Student: What does a binder face on this GCN5-related N-acetyltransferase domain protein from Clostridium?

Tutor: Mixed chemistry. Basic side chains lie among hydrophobic ones, acids and asparagines, so an antibody Fv must reconcile packing with charge. The structures and effects we discuss come from computation, not experiment.

Student: The target sequence is: MIKVDIVFRKAKVIDLDGINTLIGDVFKHHLDEVNNNLDMFNLVGVHNNIVVAHLYVTKIYNAITKENWYKIDDLCVKEGYRGLGIGTKLLEKLDQVAKSDNISYLELTSNKKRCAAHKLYQKNNFKIIETDLFRKEIN

The starting Fv, numbered sequentially along each chain, is: VH: EVQLQQSGAELVRPGALVKLSCKASGFSIINNLMHWVKQRPEQGLEWIGWIYTKLGKIIYDPRFRGKASITADTSSNTAYLQLSSLTSEDAAVYYCATLDLPPPKPRAYWGQGTTLTVSA VL: DIQMTQSPSSLFASLGGKVTITCKASQDIDYDLAWFQHKPGKGPRLLIHYASILQPGIPSRFSGSGSGRDYSFSISNLEPEDIATYYCLQDDRLYTFGGGTKLEIK

The two are predicted to dock like this:
Amino acid sequence: MIKVDIVFRKAKVIDLDGINTLIGDVFKHHLDEVNNNLDMFNLVGVHNNIVVAHLYVTKIYNAITKENWYKIDDLCVKEGYRGLGIGTKLLEKLDQVAKSDNISYLELTSNKKRCAAHKLYQKNNFKIIETDLFRKEIN
Amino acid sequence: EVQLQQSGAELVRPGALVKLSCKASGFSIINNLMHWVKQRPEQGLEWIGWIYTKLGKIIYDPRFRGKASITADTSSNTAYLQLSSLTSEDAAVYYCATLDLPPPKPRAYWGQGTTLTVSA
Amino acid sequence: DIQMTQSPSSLFASLGGKVTITCKASQDIDYDLAWFQHKPGKGPRLLIHYASILQPGIPSRFSGSGSGRDYSFSISNLEPEDIATYYCLQDDRLYTFGGGTKLEIK
Repeated sequence: MIKVDIVFRKAKVIDLDGINTLIGDVFKHHLDEVNNNLDMFNLVGVHNNIVVAHLYVTKIYNAITKENWYKIDDLCVKEGYRGLGIGTKLLEKLDQVAKSDNISYLELTSNKKRCAAHKLYQKNNFKIIETDLFRKEIN
Repeated sequence: EVQLQQSGAELVRPGALVKLSCKASGFSIINNLMHWVKQRPEQGLEWIGWIYTKLGKIIYDPRFRGKASITADTSSNTAYLQLSSLTSEDAAVYYCATLDLPPPKPRAYWGQGTTLTVSA
Repeated sequence: DIQMTQSPSSLFASLGGKVTITCKASQDIDYDLAWFQHKPGKGPRLLIHYASILQPGIPSRFSGSGSGRDYSFSISNLEPEDIATYYCLQDDRLYTFGGGTKLEIK
């Protein structure tokens, strides 16, 4: 089996175009900048200078429980690279970063229709939380 | 061949302003972070900041805000460092560099350095 | 801001010997660490990036290792051309050089 060498690392500003290509294709999303502060960062998987995997992290402090946690957004893998365990390796990289940052837990939301994504999360020890999300639009 | 050619040595008076240049060849500065680094004798290397003209962004180390101003001219493929209100503490060798260090293909190119002397 | 503590500030060693230099970050930098060689009159030269990856054209007697906050750099089989000042540089958040290590060889 020919090995695909993918580097999993924190994103830098030079990755912005590659990230936007990926999240634009998958989510129709666009980032104006790559964060370089302690409260927000992106992780990328890079193959031959192409961004092939991405997730976005927001670090949140819960003052009641006195815990820091990571919210994950825009986790995706480039078409043509799916089914190779890349999503798992990206989450394993995030676990490494989270342990080093003394993070208590990771959370995300995922559309119920995304069955492959749900399998990835469950395989990586995410559990469904039984609670409702309420959103109020402010006009 | 990739090269960063810096302007020549400067001798200036306290309180003056100086503008140092760094001309790139073999690559375009528009797609690269262009860094400036200060070295005083016995004090090692200090990162000043970078400019990324593709995004119109400039970032400074807080220690150099108000002292340093980084600009670039993409038509001449040249980056600039301007230093104001010069004191003896500004006397140093100044380097421009590209410091694209993340894997898999890092690129680190440095200019030859420009010596700045501040004398009364 | 991430602080980098580089040790020792100077070293004396013999030709053919081995030296080790360390850098400690004030927080986890996730392998975002490079090692540079600096000789007077020239710009620094990149030796190692991403903690341990040796640059093409750099002899294998140079090596780097580490993770988290703690990183090491070694030169084995020291040669006269290795007389230089060595710096670590973190690029996890902004850019911070270590204080440098001046290597002298007898």

How do they meet?

Tutor: The heavy-chain CDR-H1 and CDR-H2 loops cover the target's helical V13, while CDR-H3 lies against strand residues V7 and R9. Light-chain aspartates pair with target K10, K12 and K93.

Student: The first mutant combines heavy-chain Y52H and D100G with light-chain Y31G and D32E. How does it fare?

Tutor: It is a much poorer predicted binder, with no reliable pose. In the baseline, heavy-chain Y52 packs against target V13, light-chain Y31 hydrogen-bonds to target Q96, and light-chain D32 pairs with target K12. Disturbing these while adding flexible glycines may be too much.

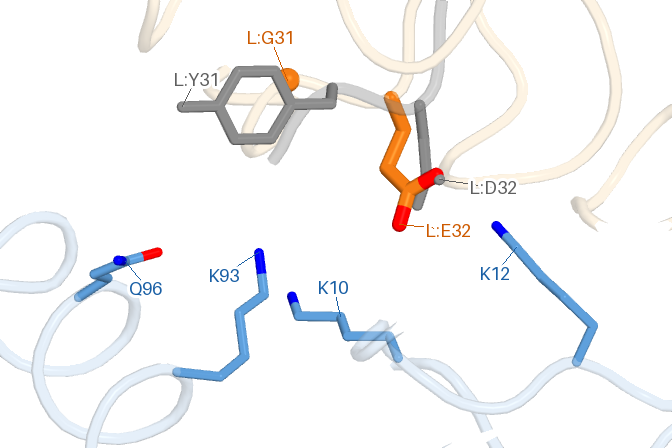
Light-chain D32E and Y31G near target K12 and Q96, with old side chains gray, new ones orange and target residues blue. Throughout, dashed lines are the polar contacts of just the one model drawn; the description keeps to bonds found in a majority of the models.

Student: What about heavy-chain K105E with light-chain D92L?

Tutor: That gives a better predicted binder and becomes the baseline. In CDR-H3, E105 hydrogen-bonds to target N49, which the lysine only grazed. In CDR-L3, L92 trades a salt bridge with target K10 for packing against K10 and N36, plus a backbone hydrogen bond to N36. Either substitution could be responsible.

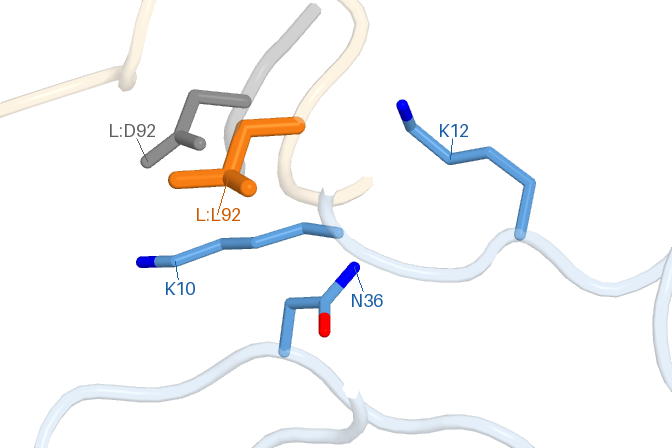
Light-chain D92L beside target K10, K12 and N36.

Student: And heavy-chain D100R with light-chain D32F?

Tutor: The pair makes a better predicted binder, so both carry forward. Heavy-chain R100 packs against target I14, which the aspartate hardly reached. In CDR-L1, F32 gives up the salt bridge to target K12 but lies against R9, K10 and K12. Their long carbon stems plausibly suit an aromatic ring, despite the charged tips.

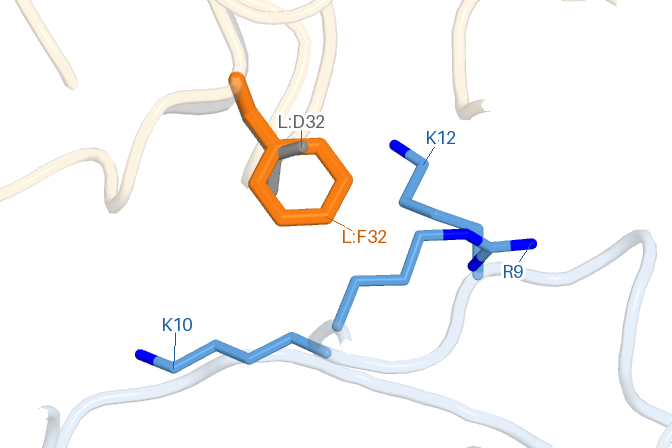
Light-chain D32F with target R9, K10 and K12.

Student: What do heavy-chain P102L and P104D do?

Tutor: They produce a much poorer predicted binder. P102 packed against target R9, K12 and I14, and P104 against V7 and V46. The pose shifts, and neither replacement holds a contact. The prolines may brace CDR-H3 in this setting.

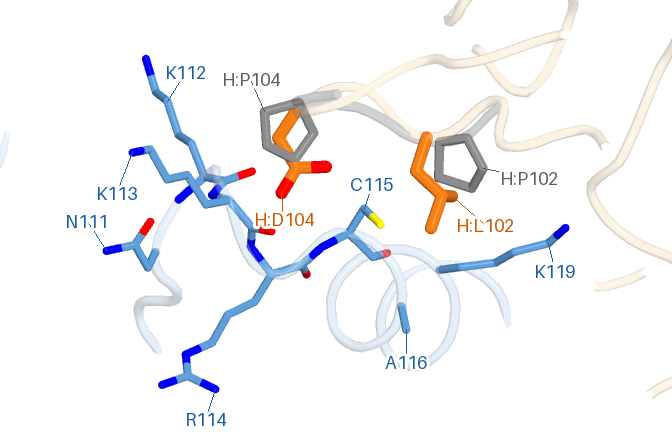
Heavy-chain P104D and P102L in an overlay, with target N111, K112 and R114.

Student: How about light-chain F32Y and Y50F?

Tutor: This mutant is a far poorer predicted binder. Y32 retains the packing and adds a hydrogen bond to the target K10 backbone, while F50 in CDR-L2 largely loses the tyrosine's contact with target R9. These modest changes don't readily explain so large a drop.

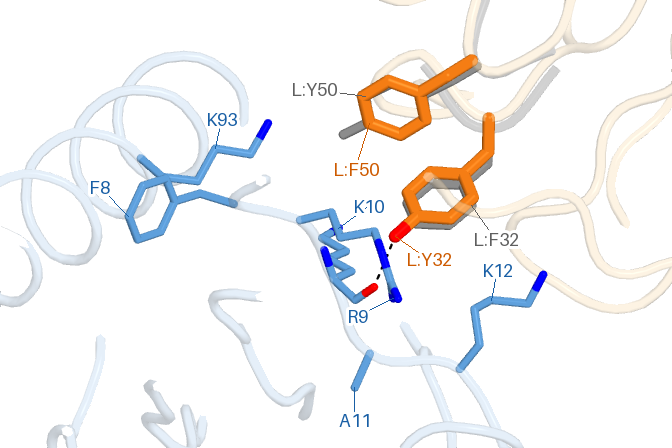
Light-chain F32Y and Y50F near target R9, K10 and K12.

Student: Suppose we combine heavy-chain E105L with light-chain Y50A, L92D and Y95S?

Tutor: We get a much poorer predicted binder. Heavy-chain L105 still reaches target N49, but light-chain A50 loses R9, and light-chain D92 abandons N36 for a salt bridge with K12. Light-chain S95 loses a marginal K12 contact. Bonds from CDR-L1 to target S100 and K93 also vanish, so the damage is widespread.

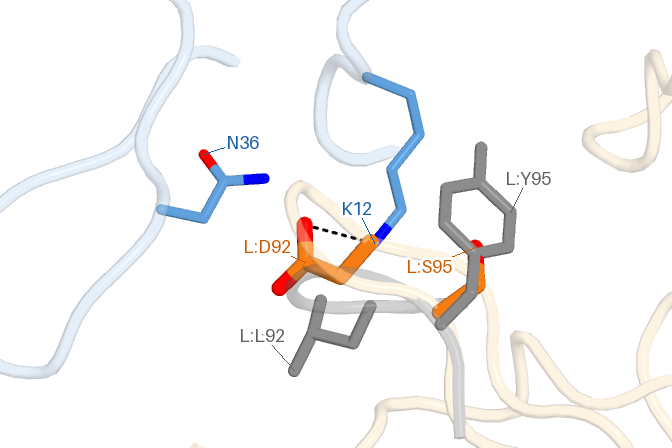
Light-chain L92D and Y95S in an overlay, with target K12 and N36.

Student: And light-chain D28Y with D91Q?

Tutor: A far poorer predicted binder results, without a dependable pose. D28 hydrogen-bonded to target S100, and D91 made a backbone hydrogen bond with target K12. Removing acids from loops facing lysines may weaken the attraction.

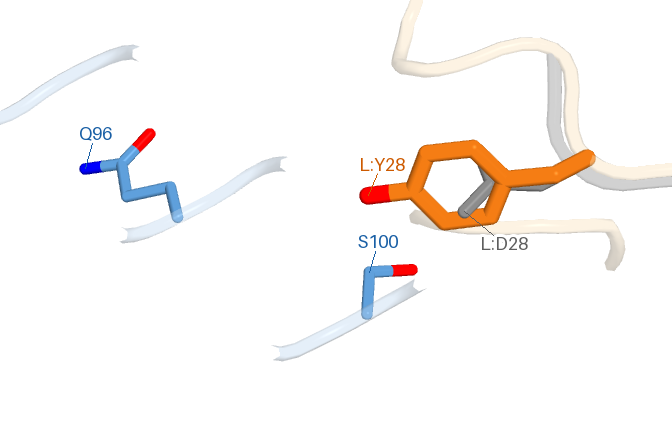
Light-chain D28Y overlaid on the baseline pose, near target Q96 and S100.

Student: What happens with heavy-chain P103E and light-chain Y50N?

Tutor: It is a much poorer predicted binder whose placement is uncertain. Heavy-chain P103 packed against target V7 and R9 and hydrogen-bonded to R9 through the backbone. Light-chain Y50 also leaned on R9. An acid might seem apt near arginine, but both rings are sacrificed.

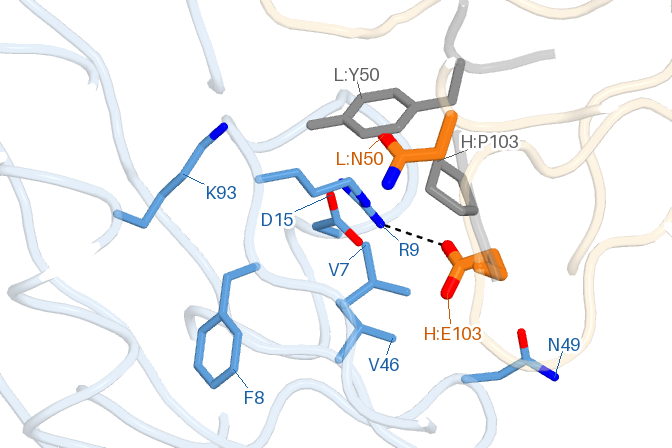
Heavy-chain P103E and light-chain Y50N around target V7 and R9.

Student: And heavy-chain L55R with light-chain Y50H?

Tutor: This one is a poorer predicted binder. In CDR-H2, R55 turns glancing contacts into packing against target L16 and a salt bridge with D17. However, light-chain H50 only brushes target R9, and light-chain L92 switches its backbone bond from N36 to K12. The new salt bridge apparently cannot compensate.

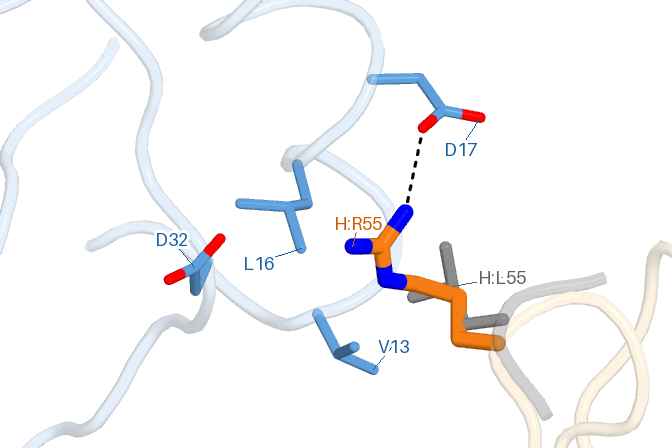
Heavy-chain L55R beside target L16 and D17.

Student: What about heavy-chain P102L, P104D, E105Q and R107Y together?

Tutor: The result is a better predicted binder, and all four enter the baseline. L102 keeps the proline's packing against target R9, K12 and I14. D104 loses target V46 but keeps V7 and forms a salt bridge with R9. Q105 preserves the hydrogen bond to target N49, while Y107, like the arginine, makes no lasting contact.

P102L and P104D fared badly alone, so E105Q, R107Y or both change their effect. Perhaps glutamine avoids putting adjacent acids in the loop.

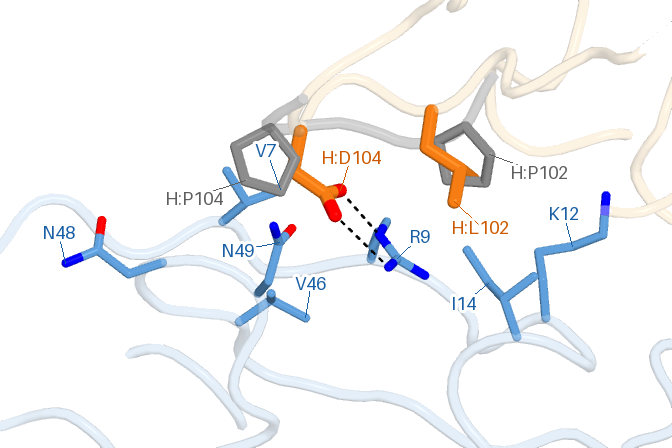
Heavy-chain P102L and P104D with target V7, R9, K12 and I14.

Student: How do heavy-chain L102P and light-chain L92D compare?

Tutor: These reversions make a poorer predicted binder. Heavy-chain P102 holds target R9 but loses K12 and I14. Light-chain D92 regains its salt bridge with target K10 but leaves N36, and light-chain D91 loses its salt bridge with K12. The leucines' packing may be worth more than the restored charge.

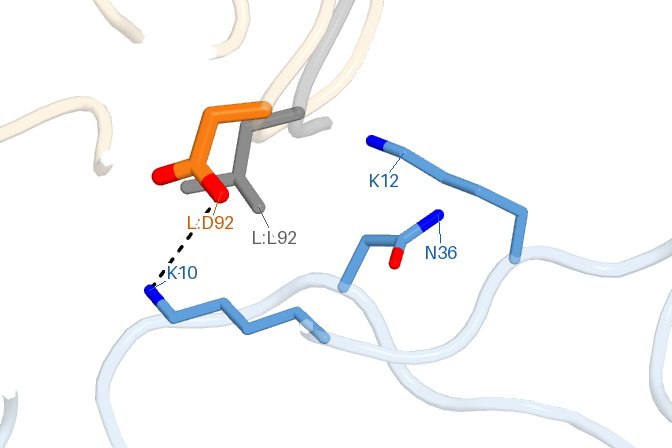
Light-chain L92D near target K10, K12 and N36.

Student: And heavy-chain R100D with D104P?

Tutor: That is a much poorer predicted binder. D100 removes a positive charge close to target R9 but scarcely touches I14. P104 recovers target V46 at the cost of the R9 salt bridge, and heavy-chain L102 also loses I14. These losses probably outweigh any relief from repulsion.

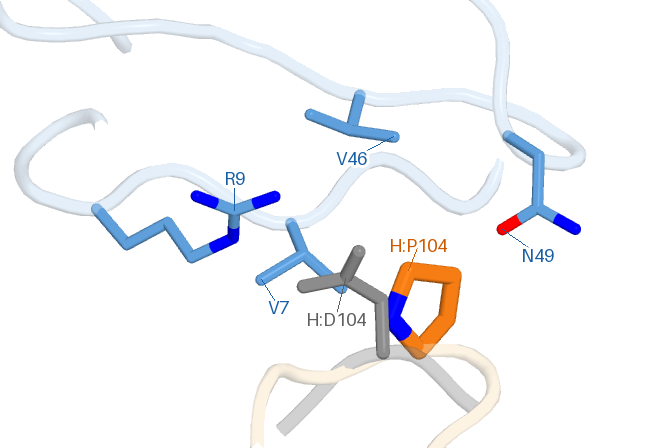
Heavy-chain D104P with target V7, R9 and V46.

Student: What of light-chain F32Y with Y95F?

Tutor: It is a poorer predicted binder. Y32 again keeps its packing and bonds to the target K10 backbone, while F95 loses a faint contact with target K12. The contacts leave the decline unexplained, though burying a hydroxyl can cost more than its hydrogen bond repays.

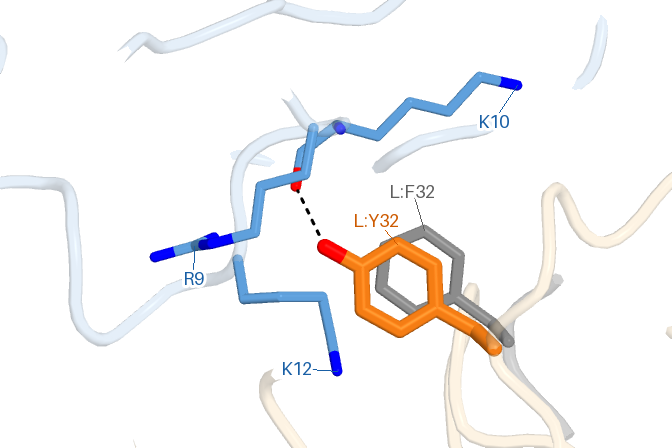
Light-chain F32Y beside target R9, K10 and K12.

Student: And heavy-chain L33Y, L55I, R100F and L102I?

Tutor: They yield a far poorer predicted binder, with no trustworthy pose. L33 packed against target V13, L55 against L16, and R100 and L102 against I14. The replacements are largely hydrophobic, so their bulk or branching may be the trouble.

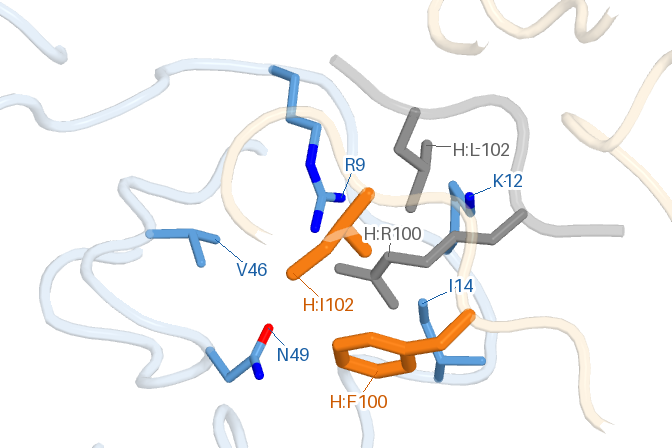
Heavy-chain L102I and R100F near target R9, K12 and I14.

Student: How about heavy-chain R100K and Q105P with light-chain D28L and Y31F?

Tutor: The combination is a poorer predicted binder. Heavy-chain K100 keeps target I14 and bonds to N49, but heavy-chain P105 loses its own N49 bond. Light-chain L28 exchanges the hydrogen bond to target S100 for packing against D101, an awkward partner for leucine. Light-chain F31, like the tyrosine, only skims target K93.

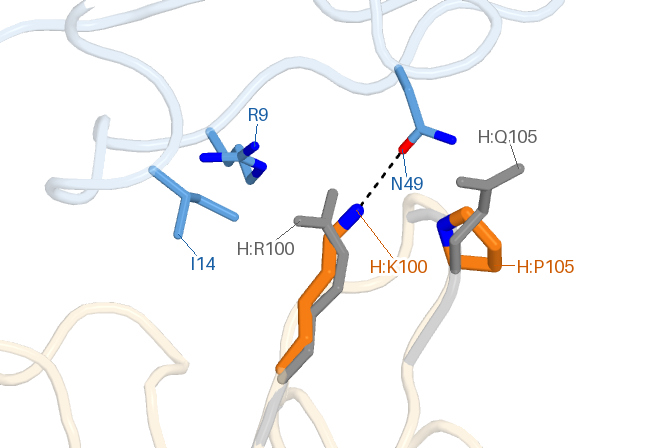
Heavy-chain R100K and Q105P with target R9, I14 and N49.

Student: And heavy-chain D104V with light-chain D30Y?

Tutor: This is a much poorer predicted binder, lacking a reliable pose. Heavy-chain D104 paired with target R9, and light-chain D30 with target K93. Neutral replacements cannot form those salt bridges, which likely explains the drop.

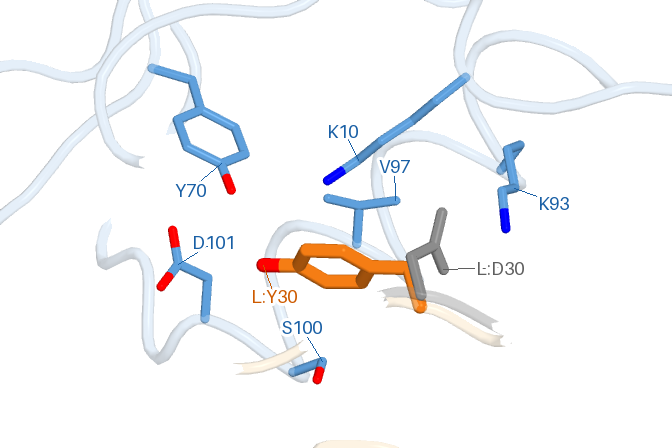
Light-chain D30Y overlaid on the baseline pose, near target K10 and K93.

Student: Which design is best overall?

Tutor: The one carrying heavy-chain D100R, P102L, P104D, K105Q and R107Y with light-chain D32F and D92L. It is a far better predicted binder than the start, with a confidently modelled interface.

Its sequence is: VH: EVQLQQSGAELVRPGALVKLSCKASGFSIINNLMHWVKQRPEQGLEWIGWIYTKLGKIIYDPRFRGKASITADTSSNTAYLQLSSLTSEDAAVYYCATLRLLPDQPYAYWGQGTTLTVSA VL: DIQMTQSPSSLFASLGGKVTITCKASQDIDYFLAWFQHKPGKGPRLLIHYASILQPGIPSRFSGSGSGRDYSFSISNLEPEDIATYYCLQDLRLYTFGGGTKLEIK

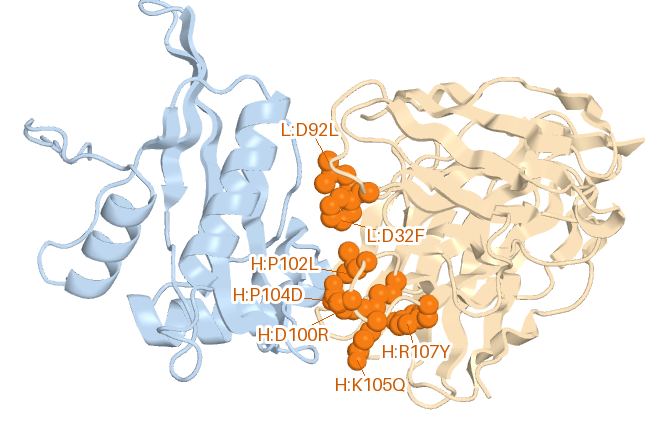
The final complex, with the target pale blue, the binder pale orange and side chains that differ from the start as orange spheres.

Student: So what does this target want?

Tutor: The predictions favor packing against the stems of its basic residues, with selected acids at their tips, although grouped substitutions leave individual credit uncertain. Light-chain F32 covers target K10 and K12, light-chain L92 meets N36, and heavy-chain L102 and P103 line R9. Acids suit heavy-chain 104 and light-chain 30 and 91, opposite target R9, K93 and K12.

Target V13, I14 and L16 take nonpolar surface from heavy-chain L33, W50, Y52, L55 and the stem of R100, while heavy-chain K54 pairs with D17. Polar heavy-chain Q105 and light-chain D28 serve target N49 and S100.

The predictions argue against stripping those acids, replacing light-chain Y50, putting tyrosine at light-chain 32, or trading packing for a salt bridge at light-chain 92. They favor heavy-chain L102 and D104 only in company with Q105 and Y107.